Target, a bacterial ferredoxin: MKLQTINKNCSGCGICKLICSLSNFKKAAPSRALLNIEGRFPEPGDYLIHVCDQCGVCAEVCPVEAISEKNGVYIIDPDECIGCYICVDECPHQVMIRLKEKNIAAKCISCGECVEICPRDALSFAENLQDTGGVK

Starting design, an 86-residue minibinder: QPKFYMVAEGNKLIMYDTEPKEPPEPSDVDVKIDGNTFSWYDDETNSEIKFVLDKDKNILSIYKNGKYKYEIEPDSEIIFKKKKFN

Backbone model:
């Protein structure tokens, strides 16, 4: 299950980032979200949504093999992670974060909370052939 | 302890948790603010997002289309500010 974006639908409201941080970290912390919205100020409707596509680069570069794949989703083992943050630096979409207080990295696990909350249908899962593009 | 800001500039809502070098840009959706309730409705999708803030308990509740999605007591202090828009 891989996220995809429909950037033209995005309004820049940031609710997806808030929900991501609440769901994954139990914190109201959009800056720790595992996706990002890049705005073209001040143009309405000109937003770029950056998401993890589960490409696996993070697993390839991890020197301690703390990142493994299950059903197309890459998961960081917090007990194996040593906090080197190479995966954060190498992420092609720059959507991994440093959890310095826990000495680990964090990444999107395709939970789908951002898809469900978006009021503009700007996010979807790519494996839905009838639903490609997030808007039918 | 971290802070979470909900800043109203006129009918726009800005949400952030870090002190950026530059203020975050507001979204291009209008928000209706009634006390500690913040909501917006999108005519294109007929969708409503609503935030209900209980400042006494430091609880933020989030609804989509009237369906309860989240209630969390954030580790952060929730700060609501109004800014003049003229």
């Amino acid at each position: 299950m891989k996220l995809q974006t429909i950037n033209k639908n995005c309004s820049g409201c940031g609710i997806c980032k808030l929900i991501c941080s609440l769901s994954n970290f139990k914190k109201a912390a959009p800056s720790r979200a595992l996706l990002n919205i890049e705005g073209r100020f001040p143009e309405p409707g000109d937003y770029l949504i950056h998401v993890c596509d589960q490409c696996g680069v993070c697993a390839e570069v991890c020197p301690v093999e703390a990142i493994s794949e299950k059903n197309g989703v890459y998961i960081i083992d917090p007990d194996e992670c040593i906090g080197c943050y190479i995966c954060v630096d190498e992420c092609p979409h720059q959507v991994m974060i440093r959890l310095k207080e826990k000495n680990i990295a964090a990444k999107c696990i395709s939970c789908g909370e951002c898809v469900e909350i978006c009021p503009r249908d700007a996010l979807s899962f790519a494996e839905n052939l009838q639903d490609t593009g997030g808007v039918k | 302890q971290p802070k979470f800001y909900m800043v109203a500039e006129g009918n726009k809502l800005i949400m952030y948790d870090t002190e950026p070098k530059e203020p975050p840009e507001p979204s291009d959706v209008d928000v209706k603010i009634d006390g500690n309730t913040f909501s917006w409705y999108d005519d294109e999708t007929n969708s409503e997002i609503k935030f209900v803030l209980d400042k006494d308990k430091n609880i933020l509740s989030i609804y989509k289309n009237g369906k309860y999605k989240y209630e969390i007591e954030p580790d952060s202090e929730i700060i609501f500010k109004k800014k003049k828009f003229n």

The site centres on the target's helical, hydrophobic Ile15, Leu18, Ile19 and Leu22. Around them lie its Ser11–Gly14 loop, the Lys27–Ser31 and Glu116–Asp121 stretches, and Phe41 and Tyr47. The binder lays its strands across the centre and reaches the edges with its loops.

All structures and binding outcomes here are computed predictions, untested by experiment. Each mutant carries replacements in the binder and is compared with the current lead, initially the starting design.

## Mutant 1

What follows from glutamate 22 to lysine, valine 29 to glutamine and glutamate 44 to tyrosine?

Predicted affinity increases, making this the current lead. Where valine only grazed the target's Ser11 and Cys13, Gln29 rests against both and hydrogen-bonds to Ser11. Tyr44 adds packing against the target's Arg120, while position 22 stays clear. Either new contact could contribute.

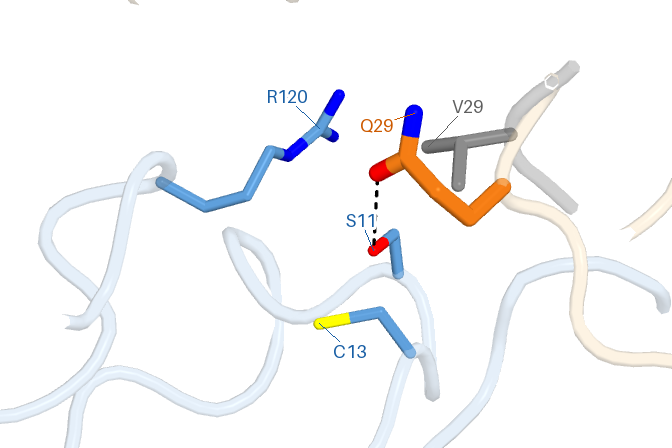
Valine 29 (gray, old) to glutamine (orange, new), with the target's Ser11, Cys13 and Arg120 in blue. The close-ups each come from a single predicted structure, whose polar contacts are dashed; some don't hold up in repeat predictions, and the text doesn't count them.

## Mutant 2

How do proline 26 to tryptophan, tryptophan 40 to leucine and aspartate 75 to glutamine fare?

They bring a large predicted loss. The smaller Leu40 meets the target's Ile15 instead of spanning Cys13 and Pro119. Gln75 trades a salt bridge with the target's Lys27 for a backbone hydrogen bond to Lys26, and Trp26 adds little contact.

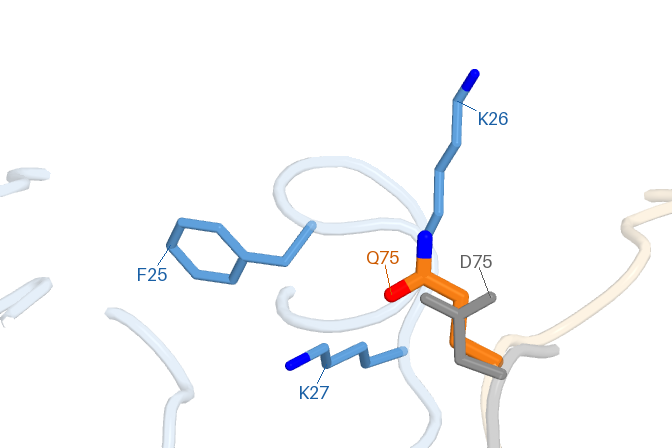
Aspartate 75 to glutamine, beside the target's Phe25, Lys26 and Lys27.

## Mutant 3

What about threonine 18 to glutamate, serine 27 to lysine and lysine 69 to arginine?

The modelled interaction gets much weaker. Arg69 preserves the salt bridge to the target's Glu116, and Glu18 makes no lasting contact. Lys27 loses serine's fit against the target's Gly12, and neighbouring binder Asp28 loses its backbone bond to the target's Ser11, suggesting a disturbed loop.

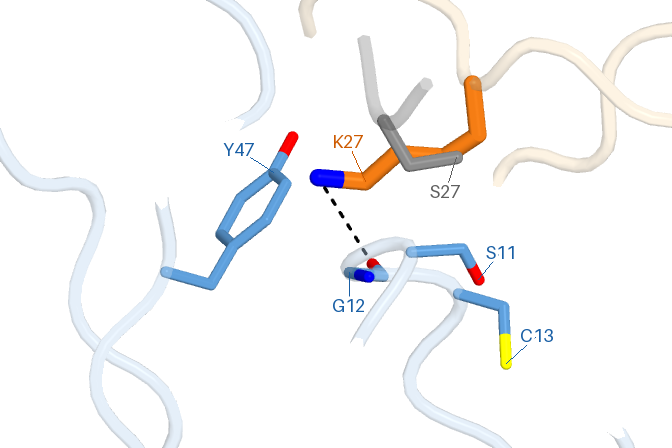
Serine 27 to lysine, near the target's Ser11, Gly12 and Tyr47.

## Mutant 4

What do glutamate 25 to arginine, serine 47 to threonine and serine 76 to threonine do?

The set is predicted to be beneficial and is carried forward in the current lead. Like their predecessors, Arg25 lies against the target's Phe41, Thr47 against its Pro119, and Thr76 just brushes its Ala28. The contacts do not explain the gain.

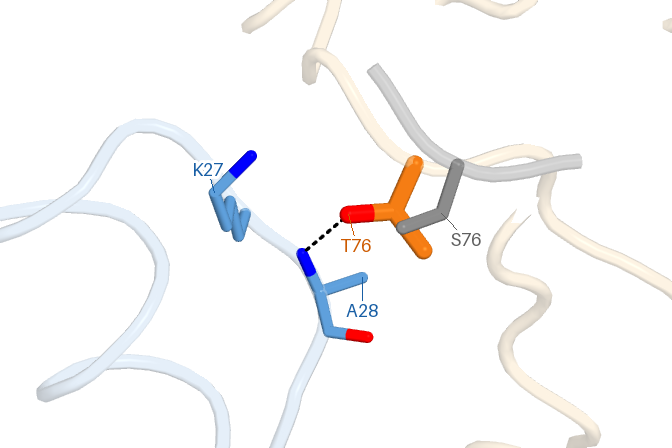
Serine 76 to threonine, by the target's Lys27 and Ala28.

## Mutant 5

Do proline 20 to alanine, tryptophan 40 to phenylalanine and proline 74 to isoleucine help or hinder?

Predicted affinity decreases. Ala20 and Ile74 make little or no contact. Phe40, like leucine earlier, meets the target's Ile15 rather than Cys13 and Pro119, so spanning that pair may take tryptophan's larger ring system.

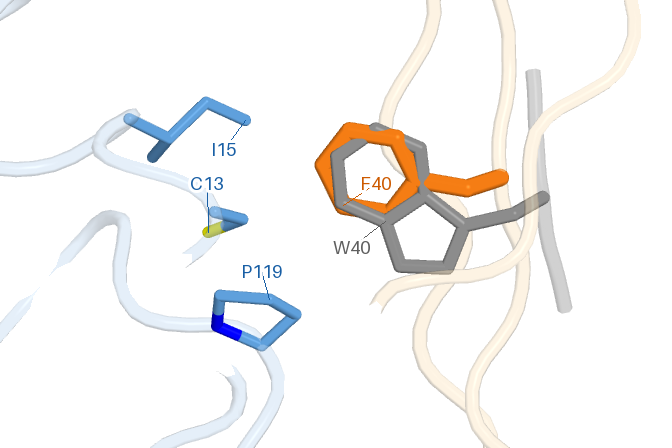
Tryptophan 40 to phenylalanine, with the target's Cys13, Ile15 and Pro119.

## Mutant 6

What comes of leucine 13 to phenylalanine, isoleucine 72 to asparagine and proline 74 to isoleucine?

The result is a predicted loss. Phe13 retains contact with the target's Cys13, but polar Asn72 gives up the target's Leu22, which Ile74 only skims. Poorer cover of that hydrophobic side chain is a plausible cause.

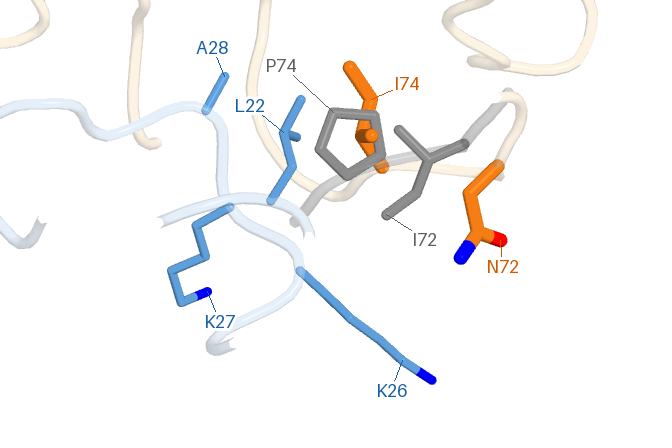
Isoleucine 72 to asparagine and proline 74 to isoleucine, near the target's Leu22 and Lys26.

## Mutant 7

How does the design respond to phenylalanine 4 to isoleucine, methionine 15 to glutamine and aspartate 28 to lysine?

Predicted affinity decreases sharply, and the binder shifts position. Ile4 loses the ring's contacts with the target's Leu18, Ala28 and Pro30. Gln15 exchanges packing on the target's Gly14, Ile15 and Leu18 for a hydrogen bond to the Gly14 backbone. Lys28 drops aspartate's hydrogen bonds to the target's Gly45 and Tyr47.

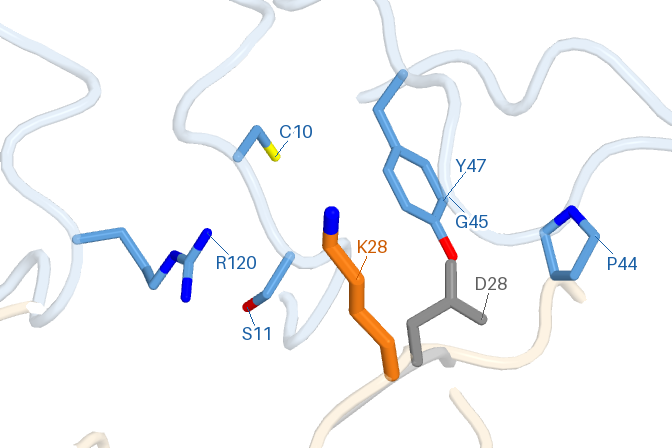
Aspartate 28 to lysine, among the target's Ser11, Pro44, Gly45 and Tyr47.

## Mutant 8

What happens with methionine 15 to alanine, tyrosine 44 to phenylalanine and aspartate 75 to leucine?

They are predicted to be strongly deleterious. Phe44 still meets the target's Arg120, and Leu75 loses only a faint contact. Ala15, however, appears too short to cover the target's Gly14, Ile15 and Leu18. The binder moves, and its Asp17 loses hydrogen bonds to the target's Ser31.

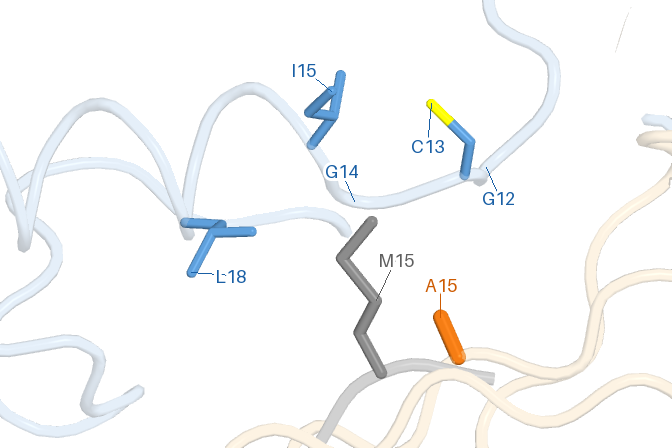
Methionine 15 to alanine, facing the target's Gly14, Ile15 and Leu18.

## Mutant 9

Where do threonine 45 to serine, proline 74 to glutamine and threonine 76 to glutamate leave the design?

Predicted affinity is about unchanged, so the current lead stays. Ser45 keeps the hydrogen bond to the target's Pro119 backbone. Gln74 bonds to the target's Ala28 backbone and Glu76 pairs with its Lys27, yet these added polar contacts yield no net advantage.

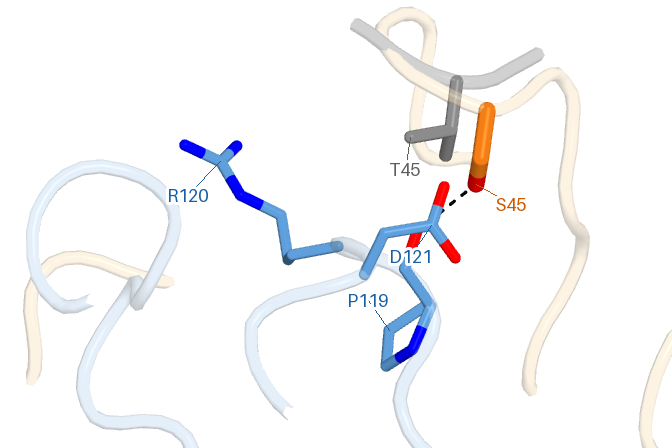
Threonine 45 to serine, beside the target's Pro119, Arg120 and Asp121.

## Mutant 10

What is the effect of tyrosine 44 to isoleucine, threonine 47 to serine and glutamate 73 to threonine?

This mutant is predicted to be neutral and is not kept. Ser47 still meets the target's Pro119, and position 73 stays out of contact. Ile44 lets go of the target's Arg120, suggesting that tyrosine's packing there is dispensable.

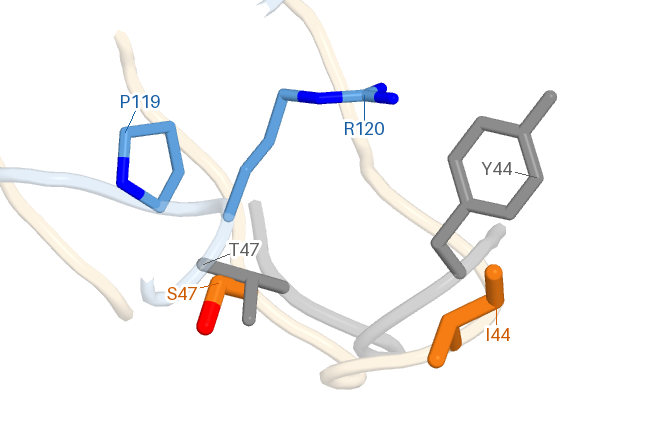
Threonine 47 to serine and tyrosine 44 to isoleucine, by the target's Pro119 and Arg120.

## Mutant 11

How do aspartate 28 to arginine, aspartate 42 to tyrosine and threonine 45 to tyrosine turn out?

The modelled interaction holds about level, and the current lead stands. Arg28 leaves the target's Gly45 and Tyr47 and bonds to its Lys8 backbone. Tyr42 forfeits a salt bridge but lies against the target's Pro119 and Arg120, while Tyr45 hydrogen-bonds to its Asn9 and Arg120 backbone. New contacts may offset those lost.

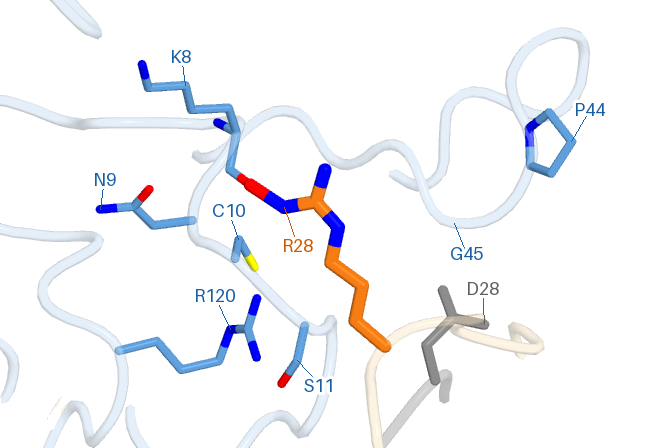
Aspartate 28 to arginine, with the target's Lys8, Ser11, Gly45 and Arg120.

## Mutant 12

What results from tryptophan 40 to serine, isoleucine 49 to phenylalanine and isoleucine 78 to leucine?

The modelled interaction gets weaker. Phe49 adds contact with the target's Ile117, and Leu78 with its Ala28. Small Ser40 abandons the target's Cys13 and Pro119, which probably outweighs those additions.

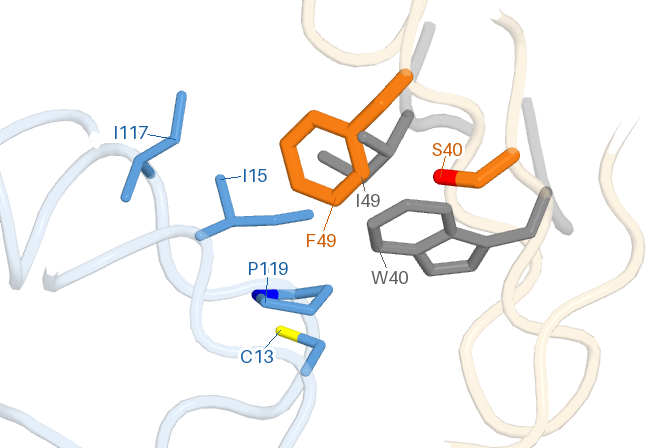
Isoleucine 49 to phenylalanine and tryptophan 40 to serine, with the target's Cys13, Ile15, Ile117 and Pro119.

## Mutant 13

What about leucine 13 to glutamine, isoleucine 49 to leucine and lysine 64 to phenylalanine?

A large predicted loss follows. Phe64 rests on the target's Ile117 and Pro119 but cannot donate lysine's hydrogen bonds to the backbone of its Glu116 and Cys118. Leu49 loses the target's Ile15, and Gln13 swaps packing on its Cys13 for a hydrogen bond. Both polar anchoring and hydrophobic fit may suffer.

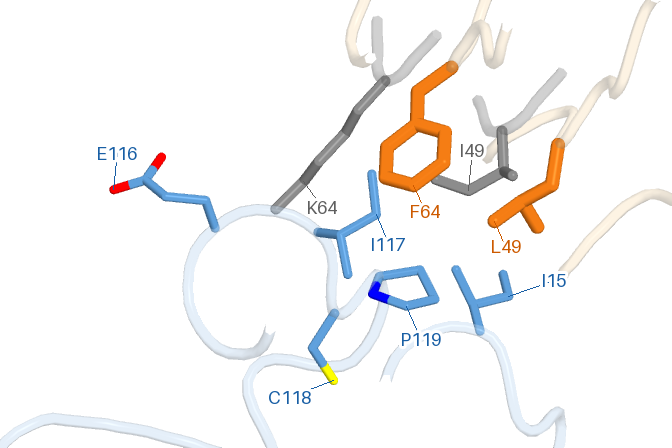
Lysine 64 to phenylalanine and isoleucine 49 to leucine, near the target's Ile15 and Glu116 through Pro119.

## Mutant 14

Do threonine 45 to valine, isoleucine 49 to leucine and tyrosine 70 to tryptophan help or hinder?

Together they are predicted to be deleterious. Val45 lacks the hydroxyl that bonded to the target's Pro119 backbone, and Leu49 again leaves its Ile15. Trp70 keeps the target's Ile19 but exchanges Leu22 and Ser23 for Ile117.

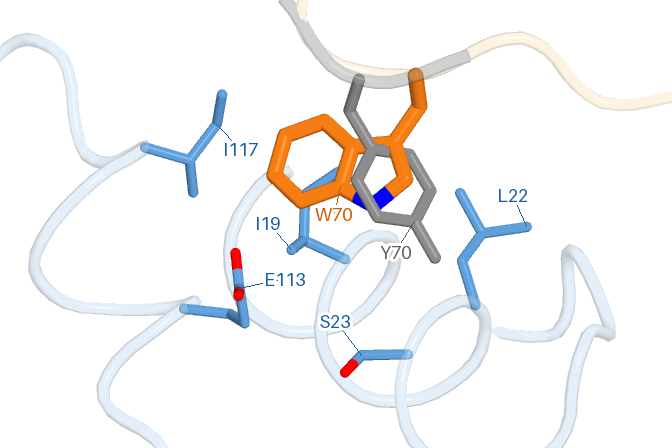
Tyrosine 70 to tryptophan, with the target's Ile19, Leu22, Ser23 and Ile117.

## Mutant 15

What follows from isoleucine 62 to valine, glutamate 73 to lysine and aspartate 75 to arginine?

Predicted affinity decreases steeply. Val62 meets the target's Ile19 and Ile117, but the binder is displaced and its Phe4 loses its usual partners. Lys73 and Arg75 bring positive charge near the target's Lys26, and Arg75 also nears its Lys102, so repulsion may contribute.

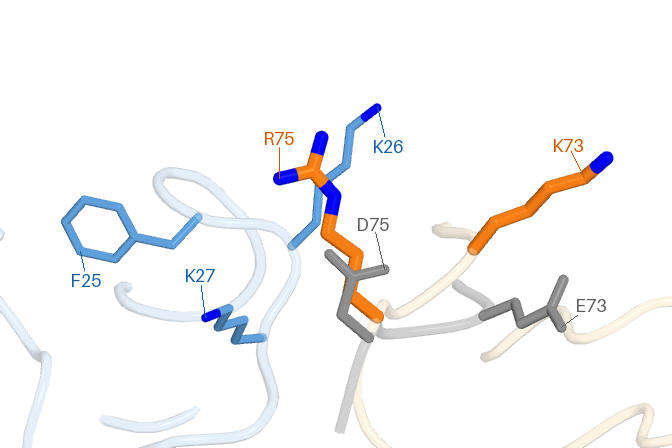
Aspartate 75 to arginine and glutamate 73 to lysine, beside the target's Phe25, Lys26 and Lys27.

## Mutant 16

How do phenylalanine 4 to tryptophan, glutamine 29 to glutamate and aspartate 42 to glutamine fare?

The modelled interaction gets far weaker. Trp4 keeps phenylalanine's partners, and the salt bridge to the target's Arg120 passes from position 42 to Glu29. Binder Asp28 loses its bonds to the target's Tyr47, but the contacts do not fully explain so large a drop.

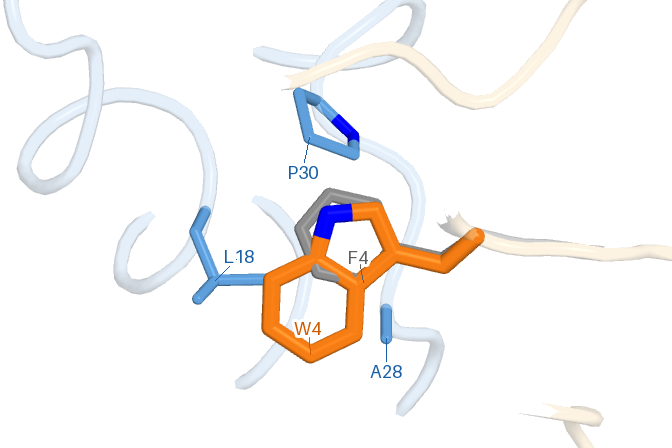
Phenylalanine 4 to tryptophan, against the target's Leu18, Ala28 and Pro30.

## Mutant 17

What do aspartate 28 to glutamate, isoleucine 62 to valine and tyrosine 68 to glutamate do?

They produce a large predicted loss. The longer Glu28 still bonds to the target's Gly45 but no longer to Ser11 or Tyr47. Val62 meets the target's Ile19. Position 68 makes no lasting contact either way, so any effect there is probably indirect.

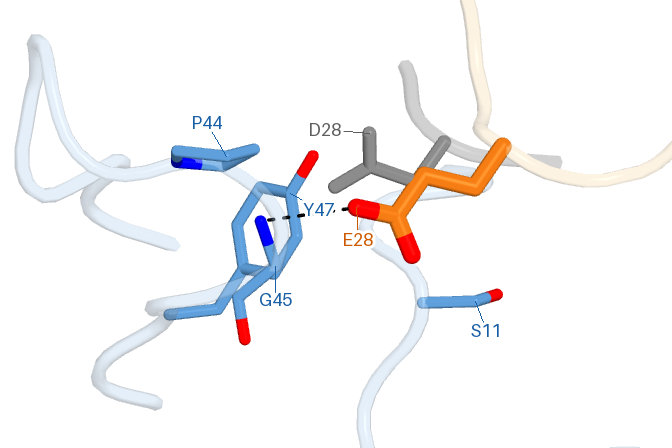
Aspartate 28 to glutamate, among the target's Ser11, Pro44, Gly45 and Tyr47.

## Mutant 18

What happens with methionine 15 to tyrosine, aspartate 42 to arginine and phenylalanine 51 to arginine?

The combination is predicted to be severely deleterious, and the binder cannot be placed reliably, leaving its contacts unknown. In the earlier arrangement, Arg51 would bring charge onto the target's hydrophobic Ile15 and Leu18, and Arg42 would face its like-charged Arg120.

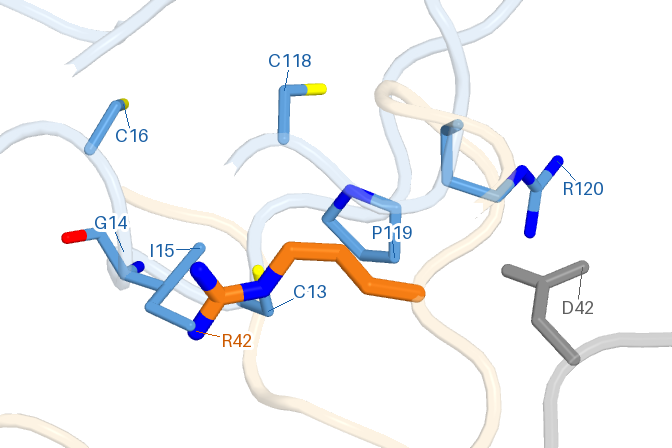
Aspartate 42 to arginine, overlaid on the earlier design's pose, near the target's Cys13, Pro119 and Arg120.

## Mutant 19

What comes of phenylalanine 4 to proline, threonine 45 to isoleucine and proline 74 to tyrosine?

Predicted affinity decreases greatly, and the binder settles differently. Pro4, a residue that generally suits strands poorly, meets the target's Cys13 and Ile15 instead of Leu18, Ala28 and Pro30. Ile45 loses the hydrogen bond to the target's Pro119, while Tyr74 picks up its Leu22.

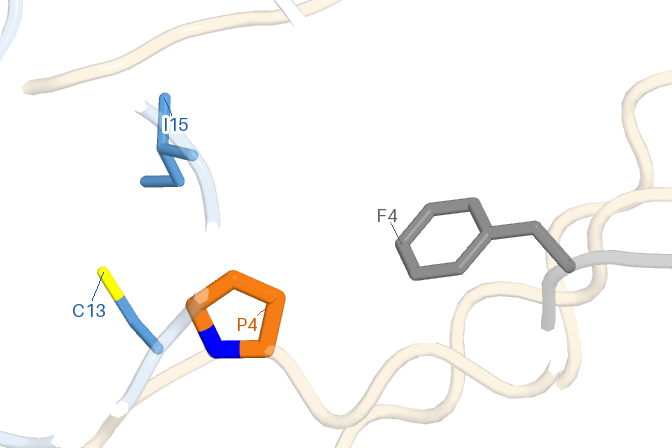
Phenylalanine 4 to proline, with the old binder overlaid on the new pose, near the target's Cys13 and Ile15.

## The best design

Mutant 4, which includes the replacements of mutant 1, is predicted to be best overall: QPKFYMVAEGNKLIMYDTEPKKPPRPSDQDVKIDGNTFSWYDDYTNTEIKFVLDKDKNILSIYKNGKYKYEIEPDTEIIFKKKKFN

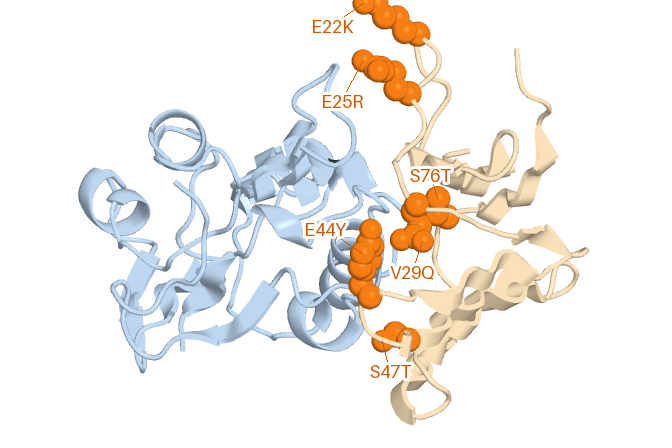
The final complex, with the target pale blue, the binder pale orange and side chains that differ from the start as orange spheres.

## What the target wants

The predictions favor hydrophobic cover of the target's Cys13, Ile15, Leu18, Ile19 and Leu22. The binder supplies it through aromatic Phe4, Trp40, Phe51 and Tyr70, flexible Met15, and branched Ile49 and Ile72. Every mutant altering position 4, 15 or 40 shows a predicted loss, although no replacement is tested alone.

At the rim, they favor hydrogen-bonding side chains: binder Asp17 to the target's Ser31, Gln29 to its Ser11, a hydroxyl at 45 to its Pro119 backbone, and Lys64 to its Glu116 and Cys118 backbone. Binder Asp28 and Asp42 fit well, though both can be exchanged in a mutant that makes other contacts. Positions 44, 47 and 76 tolerate some variation.

The predictions argue against shrinking the central hydrophobic side chains or making them polar, removing hydrogen bonds without compensation, and placing positive charge near the target's Lys26 and Lys27.